# Reading a minibinder's interface with a bacterial kinase

The starting design is a 69-residue minibinder of three helices, and its target is a bacterial kinase.

Target sequence: MVLLCGIAGSGKTTYAKDLETRGYVRLSVDEEIWDRFGRYGVDYEPDEYERHTRVAREAVRERMLSLIAEGRDVVVDSSFWQRSLRQEYKQLIERAGGRWRLVYLRADPELLRGRLRVRAARFDANAAFPITEELFAHYLDSFEPPSGEGEEIVPVSDHVPALPGAEADR

Starting design: SEERLERIIRRQFLELKRRAGGDVQAAREAAIEYLAALGKDADPADIPLELKGAILRIIEEVVEEELAQ

Modelled complex:
Amino acid sequence: MVLLCGIAGSGKTTYAKDLETRGYVRLSVDEEIWDRFGRYGVDYEPDEYERHTRVAREAVRERMLSLIAEGRDVVVDSSFWQRSLRQEYKQLIERAGGRWRLVYLRADPELLRGRLRVRAARFDANAAFPITEELFAHYLDSFEPPSGEGEEIVPVSDHVPALPGAEADR
Amino acid sequence: SEERLERIIRRQFLELKRRAGGDVQAAREAAIEYLAALGKDADPADIPLELKGAILRIIEEVVEEELAQ
């Protein structure tokens, strides 16, 4: 069972999709919300988002435990940005008789700021929501990097090409 | 903290409303669209769900306050 940790733009979903090509079952709470309820503000009212998130998170957790009991390799495509959440999942996995790996995608915050600036410039200069730098700074302040938690560090490079394997088969 | 996040989001939403000529609903739609695009590039699950939820909740609170005025 693989737990992914990394700040915004570190490539968590890319890493999880690579594991999927190697036979891992990839679980995503965002995709579960999409599959069950559709799009925020289009297919459901905004005040339903937290309830839908809770339902989807419980569904992913249940499926994770079932797959571990079946002896399958699983990756949860989530941020695991806080220590308490990482500890909760480690305990759940161990009680289910599974083993966990904590993969920390460690990136230079300045590299990731550059990626966010490119995204912001593409969005809309006239109607751009100008919080990208402040929001990123807040996220960095709230992010609890793993230290002494048994983490495996994977450095993130400047020039990560398209998804390995998936893009090569085009 | 959530208090700091609230101050950031409130400030940026009011600026977005100002750019939208005071149209609260247009500002809301623009903010939601930008937030949805923020995590889409090469890593759509990149922003933590808890953070997305907090930002969305704050936006809806500010919209309710602005419409109640």
């Amino acid at each position: 069972m693989v737990l992914l940790c990394g700040i915004a733009g570190s490539g968590k979903t890319t890493y999880a999709k690579d594991l999927e090509t190697r036979g891992y079952v990839r679980l995503s709470v965002d995709e579960e919300i999409w599959d069950r309820f559709g799009r925020y503000g289009v297919d459901y009212e905004p005040d339903e988002y937290e309830r839908h998130t809770r339902v989807a998170r419980e569904a992913v957790r249940e499926r994770m435990l079932s797959l571990i009991a079946e002896g399958r390799d699983v990756v949860v495509d989530s941020s695991f940005w806080q220590r308490s959440l990482r500890q909760e999942y480690k305990q759940l996995i161990e009680r289910a008789g599974g083993r966990w790996r904590l993969v920390y995608l460690r990136a230079d915050p300045e590299l990731l700021r550059g990626r966010l600036r490119v995204r912001a410039a593409r969005f809309d200069a006239n109607a751009a929501f100008p919080i990208t730098e402040e929001l990123f700074a807040h996220y960095l302040d709230s992010f609890e990097p793993p230290s002494g938690e048994g983490e495996e560090i994977v450095p993130v490079s400047d020039h990560v090409p398209a998804l390995p394997g998936a893009e090569a088969d085009r | 903290s959530e208090e700091r996040l609230e101050r950031i989001i409130r400030r940026q939403f009011l600026e977005l409303k100002r750019r939208a000529g005071g149209d609260v609903q247009a500002a809301r739609e623009a903010a939601i669209e930008y937030l949805a695009a923020l995590g889409k590039d090469a890593d759509p699950a990149d922003i933590p769900l808890e953070l997305k939820g907090a930002i969305l909740r704050i936006i809806e609170e500010v919209v309710e306050e602005e419409l109640a005025q």

The binder's first two helices rest against target Phe129, and the first also runs alongside Glu134 and His138. The loop after the second helix reaches target Lys12 and Arg119, while the third helix lies against Val29, Tyr40 and Tyr49.

All structures and binding effects here are computed, not measured, and may be mistaken. Each trial changes binder residues in the template, meaning the best design so far.

## Trial 1

For leucine 5 to phenylalanine, arginine 28 to glutamine, aspartate 46 to threonine and arginine 57 to leucine, the model expects binding to fall. The variant cannot be placed reliably, so only the old contacts offer clues. Binder Asp46 and Arg57 form salt bridges with target Lys12 and Glu50, respectively, and neutral replacements can keep neither. Binder Leu5 also gives way to a bulkier ring beside target His138.

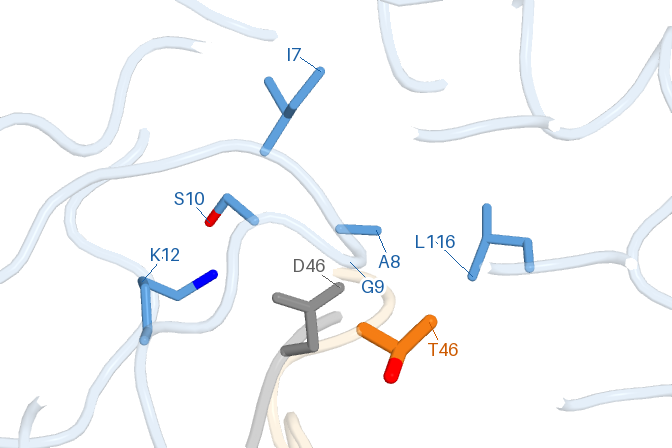
Aspartate 46 to threonine near target Lys12, with the old side chain gray, the new one orange and target residues blue. Throughout, dashed lines are the polar contacts of just the one model drawn; a bond that most other predictions lack is treated as absent in the text.

## Trial 2

With arginine 28 to lysine, leucine 38 to asparagine, leucine 49 to tyrosine and glycine 53 to serine, predicted engagement is comparable to the template's. Binder Tyr49 keeps leucine's contacts with target Val29 and Thr53 and adds a hydrogen bond to target Arg57. Binder Ser53 meets target Tyr49, while positions 28 and 38 lose marginal contacts. New contacts need not add up to a better design.

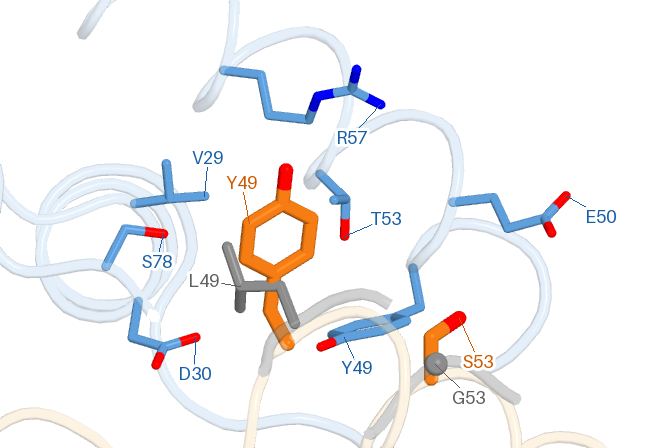
Leucine 49 to tyrosine and glycine 53 to serine, near target Val29, Tyr49, Thr53 and Arg57.

## Trial 3

The variant with glutamine 12 to tyrosine, arginine 19 to isoleucine, aspartate 46 to threonine and glutamate 60 to isoleucine is dropped, with weaker predicted binding. No dependable pose emerges. The original side chains all make polar contacts, with target Glu134, the Ala128 backbone, Lys12 and Tyr40, respectively. Isoleucine's side chain cannot hydrogen bond, and threonine has no charge, so the losses may accumulate.

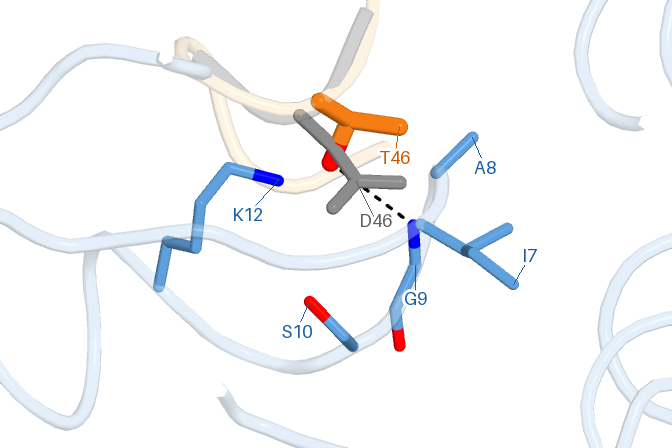
Aspartate 46 to threonine beside target Gly9, Ser10 and Lys12.

## Trial 4

For arginine 19 to glycine, alanine 45 to serine, glutamate 50 to proline and leucine 56 to tyrosine, the model expects binding to hold. The hydrogen bond from binder Arg19 to target Ala128 disappears, but Ser45 gains one to target Asp77. Binder Pro50 rests on target Trp81, and binder Tyr56 keeps leucine's partners, target Tyr40 and Tyr49. Gains and losses may cancel, and the template stays.

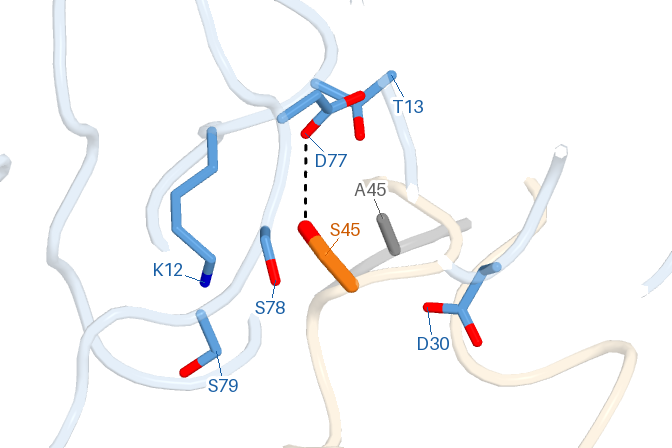
Alanine 45 to serine near target Asp77 and Ser78.

## Trial 5

With leucine 5 to tyrosine, isoleucine 32 to asparagine, proline 44 to alanine and glutamate 50 to aspartate, predicted engagement is reduced. The variant's position on the kinase is uncertain. In the template, binder Leu5 and Ile32 lie against target His138 and Tyr40, and both replacements are more polar. Pro44 has no steady partner, though proline can stiffen a loop. No single cause can be picked out.

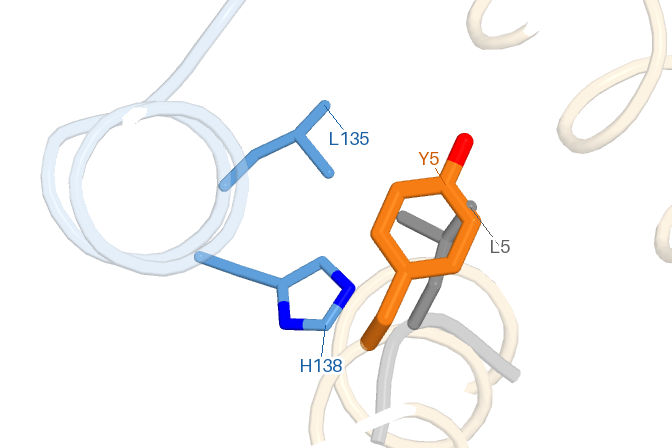
Leucine 5 to tyrosine beside target Leu135 and His138.

## Trial 6

The variant with leucine 5 to valine, glutamine 12 to asparagine, aspartate 43 to tyrosine and alanine 45 to tyrosine is set aside, as it is predicted to bind worse. Its placement is again unreliable. The shorter side chains at 5 and 12 might fall short of target His138 and the Phe129 region. In the loop, tyrosines replace Asp43, which hydrogen bonds to the target Gly11 backbone, and the unengaged Ala45. Their separate effects are unknown.

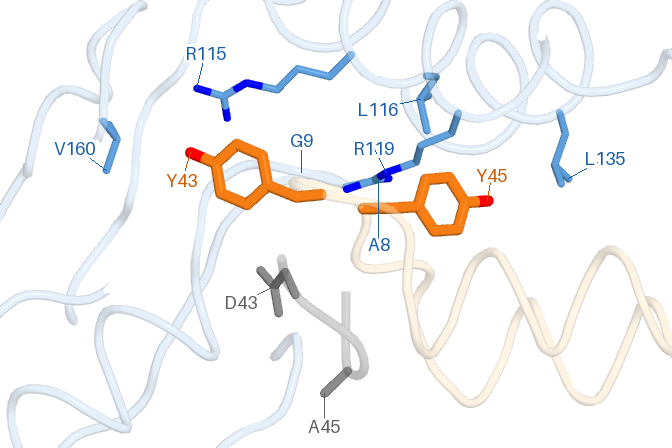
Aspartate 43 to tyrosine and alanine 45 to tyrosine near target Ala8, Leu116 and Arg119, with the variant laid onto the earlier design's pose.

## Trial 7

For tyrosine 34 to glutamate and valine 62 to isoleucine, the model expects about the same binding, leaving the template in place. Binder Glu34 still touches target Phe129 but lacks tyrosine's contacts with Phe123 and Thr132. Binder Gln12 moves its hydrogen bond from target Glu134 to Thr132, perhaps compensating. Position 62 stays off the interface. The ring at 34 appears dispensable.

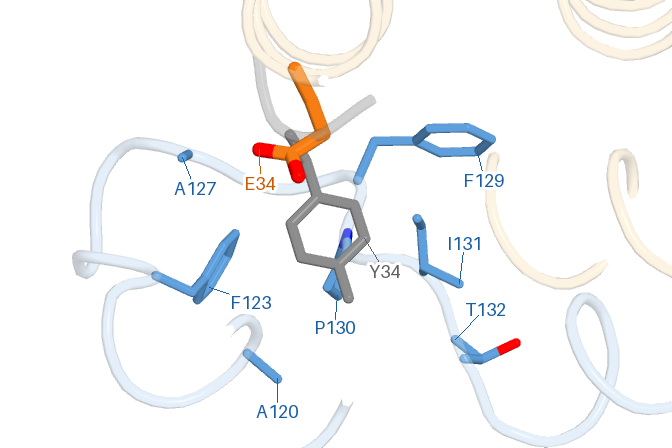
Tyrosine 34 to glutamate near target Phe123, Phe129 and Thr132.

## Trial 8

With proline 48 to serine and lysine 52 to proline, predicted engagement falls below the template's. The model finds no convincing arrangement. Binder Pro48 nestles against target Ser79, Trp81 and Tyr139, a largely aromatic surface that suits its nonpolar ring. Binder Lys52 forms a salt bridge with target Asp30; proline removes that charge and may also distort the third helix.

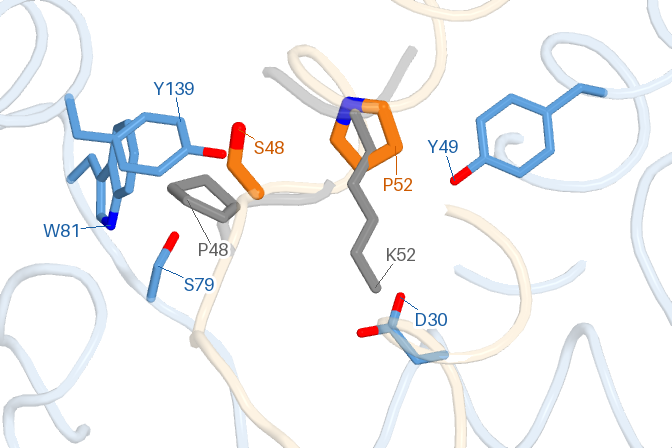
Proline 48 to serine and lysine 52 to proline, near target Asp30, Trp81 and Tyr139.

## Trial 9

The variant with isoleucine 32 to phenylalanine, tyrosine 34 to arginine, glycine 53 to tyrosine and leucine 56 to valine is dropped, with poorer expected binding. It has no trustworthy pose. Binder positions 32, 53 and 56 border target Tyr40 or Tyr49, so adding rings while shortening Leu56 could upset the fit there. Trial 7 suggests that losing the ring at 34 need not itself be costly.

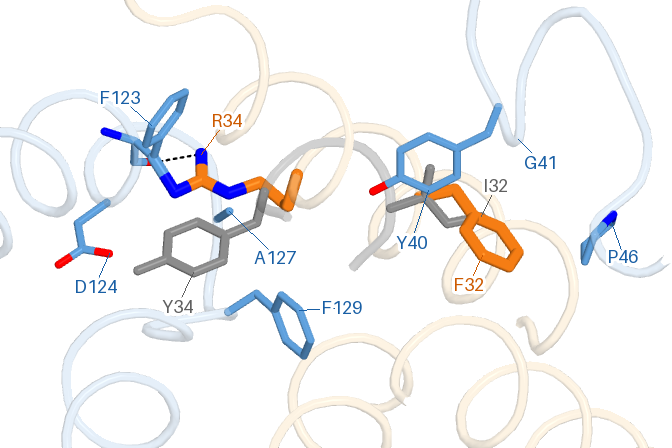
Tyrosine 34 to arginine and isoleucine 32 to phenylalanine, near target Phe123, Phe129 and Tyr40.

## Trial 10

For glutamate 50 to threonine and glutamate 60 to methionine, the model expects binding to fall. It cannot settle on a placement. Binder Glu50 only grazes target Arg57 and Trp81, and it was replaced without net loss in trial 4. Binder Glu60 hydrogen bonds to target Tyr40, which methionine would do poorly. That makes position 60 the likelier cause, though neither change is isolated.

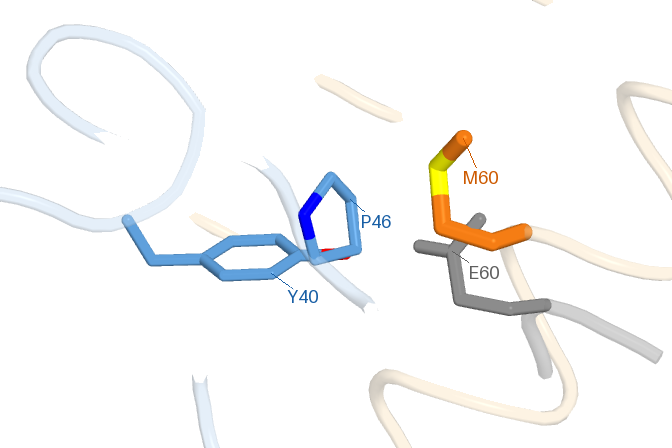
Glutamate 60 to methionine beside target Tyr40 and Pro46.

## Trial 11

With alanine 45 to phenylalanine and isoleucine 47 to leucine, predicted engagement is greatly improved, and both changes enter the template. Neither original residue has a steady partner. Now binder Phe45 sits among target Ala8, Gly9, Arg115, Leu116, Arg119 and Ile131, while Leu47 brushes Ala8. The pose shifts, bringing binder Ile8 and Ile9 against target Leu135.

Burying a nonpolar ring among hydrocarbon side chains and arginine stems is a plausible source of the gain, although the pair is tested only together. The tyrosine at 45 in trial 6 carried a polar hydroxyl and came with other changes, so it is no clean comparison.

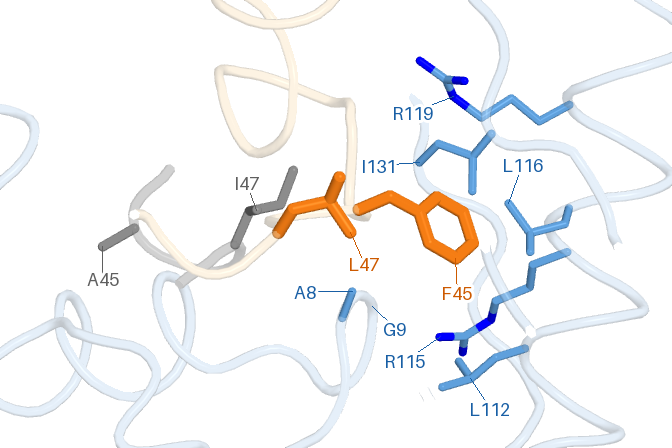
Alanine 45 to phenylalanine and isoleucine 47 to leucine near target Ala8, Leu116, Arg119 and Ile131, with the old binder laid onto the new pose.

## Trial 12

The variant with leucine 5 to phenylalanine, phenylalanine 13 to valine, leucine 49 to valine and glutamate 60 to proline is discarded, with far weaker predicted binding. No reliable complex is obtained. Binder Leu49 spans target Val29, Ile33 and Thr53, which valine may be too short to do. Proline at 60 removes the hydrogen bond to target Tyr40 and risks bending the helix, and the contact between binder Leu5 and target His138 may also suffer.

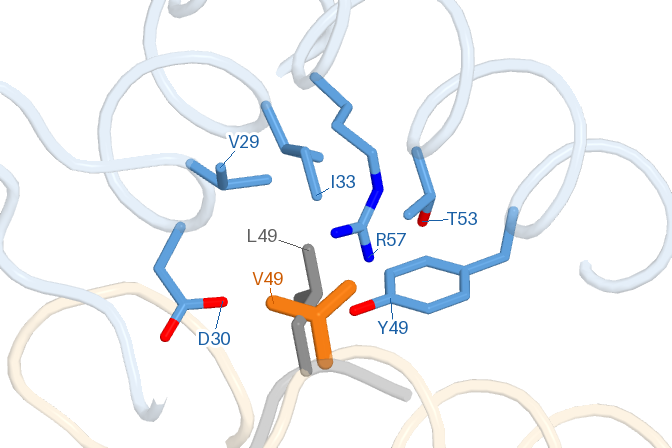
Leucine 49 to valine near target Val29, Ile33 and Thr53.

## Trial 13

For isoleucine 32 to glycine, glutamate 33 to serine, lysine 40 to phenylalanine and glycine 53 to isoleucine, the model expects binding to rise. All four are carried forward. Binder Phe40 lies against target Asp30, which lysine only skimmed, and Ile53 reaches target Glu50 and Thr53, where glycine had no side chain to offer. Binder Gly32 and Ser33 lightly touch target Tyr40, and binder Ala36 now settles against it. Less bulk at 32 may allow this, but the credit belongs to the group.

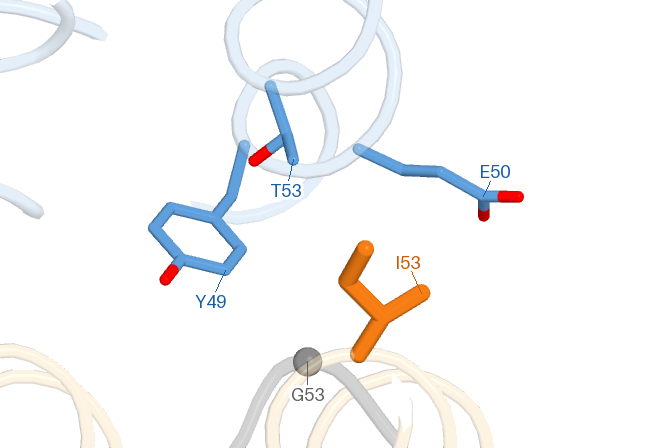
Glycine 53 to isoleucine near target Tyr49, Glu50 and Thr53.

## Trial 14

With glutamate 29 to alanine and alanine 36 to histidine, predicted engagement is reduced. Binder position 29 loses a faint contact with target Gly41. His36 touches target Tyr40 less than alanine does, suggesting that the larger side chain fits poorly. Binder Asp46 also loses its hydrogen bond to the target Gly9 backbone and lies near target Asp30, where like charges could repel.

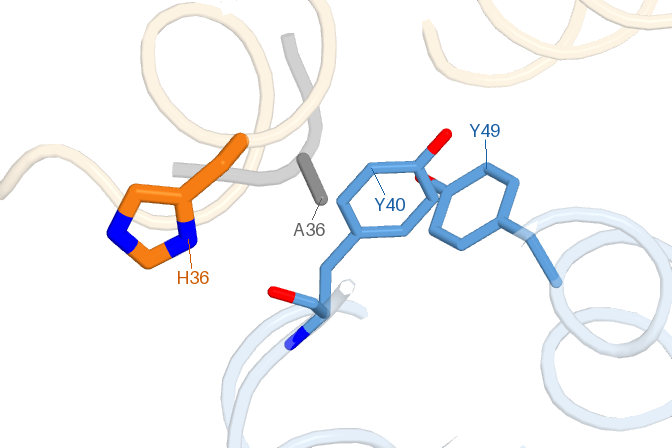
Alanine 36 to histidine beside target Tyr40 and Tyr49.

## Trial 15

The variant with arginine 4 to phenylalanine and arginine 28 to tyrosine is dropped, since it is predicted to bind far worse. Binder Phe4 still meets target His138 but cannot keep arginine's salt bridge with Asp141. Tyr28 loses the contact with target Pro46 and only brushes Asp47. The pose shifts, and binder Gln12 leaves target Thr132. Both arginines lie near target aspartates, so losing positive charge may contribute.

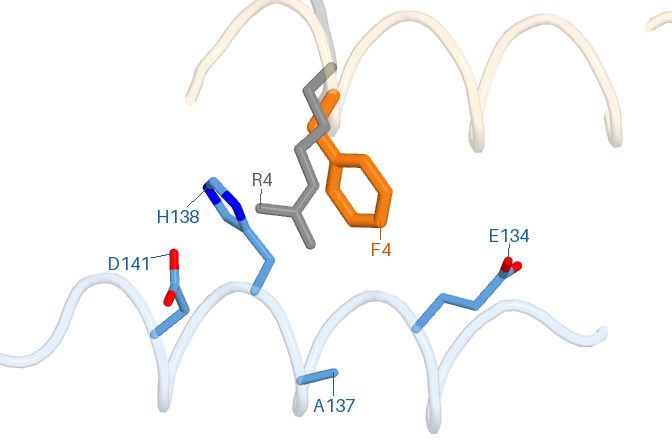
Arginine 4 to phenylalanine near target His138 and Asp141.

## Trial 16

For isoleucine 9 to leucine, leucine 38 to phenylalanine, glutamate 50 to threonine and glutamate 60 to lysine, the model expects binding to fall sharply. The variant's placement is unresolved. In this template, binder Glu50 forms a salt bridge with target Arg57 and a hydrogen bond with Trp81, which the short, neutral threonine is unlikely to reproduce. Binder Ile9, against target Phe129 and Leu135, changes shape too. Positions 38 and 60 have only light contacts, which explain little.

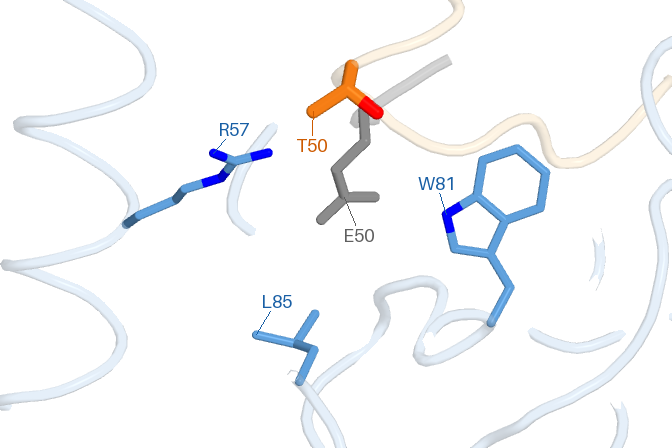
Glutamate 50 to threonine near target Arg57 and Trp81.

## Trial 17

With isoleucine 9 to alanine and glutamine 12 to asparagine, predicted engagement is greatly reduced. Binder Ala9 loses target Leu135 and scarcely reaches Phe129. Asn12 keeps the hydrogen bond to the target Pro130 backbone but loses the one to Thr132. Shortening both side chains probably loosens the first helix's hold on this target loop.

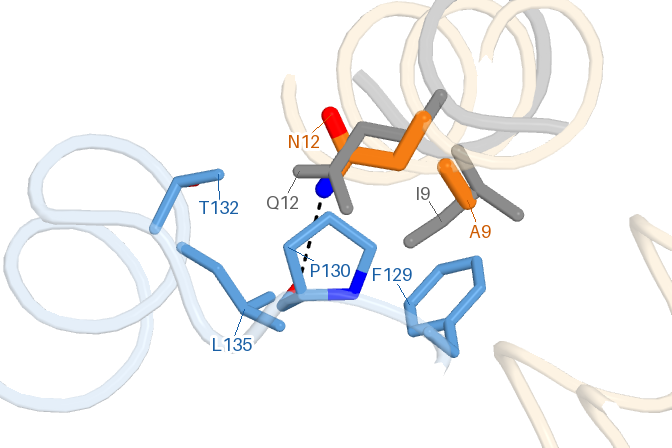
Glutamine 12 to asparagine and isoleucine 9 to alanine, near target Phe129, Pro130, Thr132 and Leu135.

## Trial 18

The variant with isoleucine 9 to valine, tyrosine 34 to arginine, leucine 35 to valine and alanine 42 to aspartate is kept, with better predicted binding. Binder Val9, Arg34 and Val35 all retain contact with target Phe129, although position 9 loses Leu135 and position 34 loses a hydrogen bond to Arg119. Binder Asp42 comes just within reach of target Arg122, perhaps adding attraction, and Leu38 settles against target Ile131. The contacts do not clearly explain the gain.

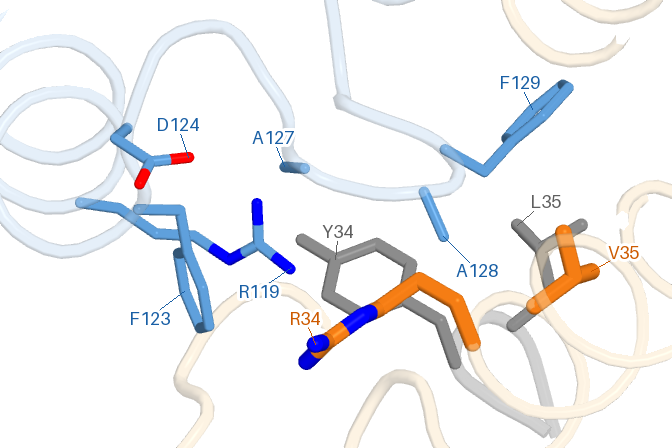
Tyrosine 34 to arginine and leucine 35 to valine, near target Arg119, Phe123 and Phe129.

## What this target wants

The best design combines the changes from trials 11, 13 and 18. Its modelled interface is confident, and it is predicted to bind far better than the start.

Final design: SEERLERIVRRQFLELKRRAGGDVQAAREAAGSRVAALGFDDDPFDLPLELKIAILRIIEEVVEEELAQ

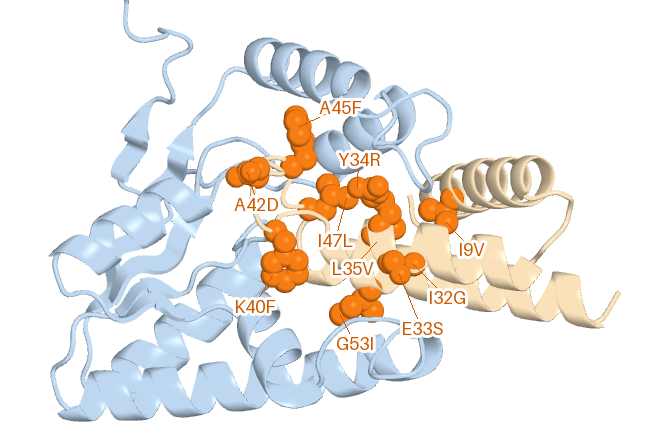
The whole final complex, with the target pale blue, the binder pale orange and side chains that differ from the start as orange spheres.

The predictions favor phenylalanine at binder position 45, accompanied by Leu47, filling the site lined by target Ala8, Leu116, Arg119, Ile131 and Phe136. They favor nonpolar side chains around target Phe129, supplied by binder Val9, Ala31, Val35, Ile55 and Ile59, with Gln12 long enough to hydrogen bond to target Thr132. Position 34 tolerates a charged residue. Binder Pro48 covers target Trp81 and Tyr139, binder Leu49 and Ile53 meet target Thr53, and small residues at 32 and 36 appear to suit target Tyr40.

The favored design also matches charges: binder Arg4 with target Asp141, Asp46 with target Lys12, Glu50 with target Arg57, Lys52 with target Asp30, and Arg57 with target Glu50.

The predictions argue against stripping these charges, trimming position 9 to alanine or enlarging Ala36. Every variant that replaces binder Leu5, Gln12 or Glu60 also fares worse. Because changes always come in groups, these are leads to test one position at a time.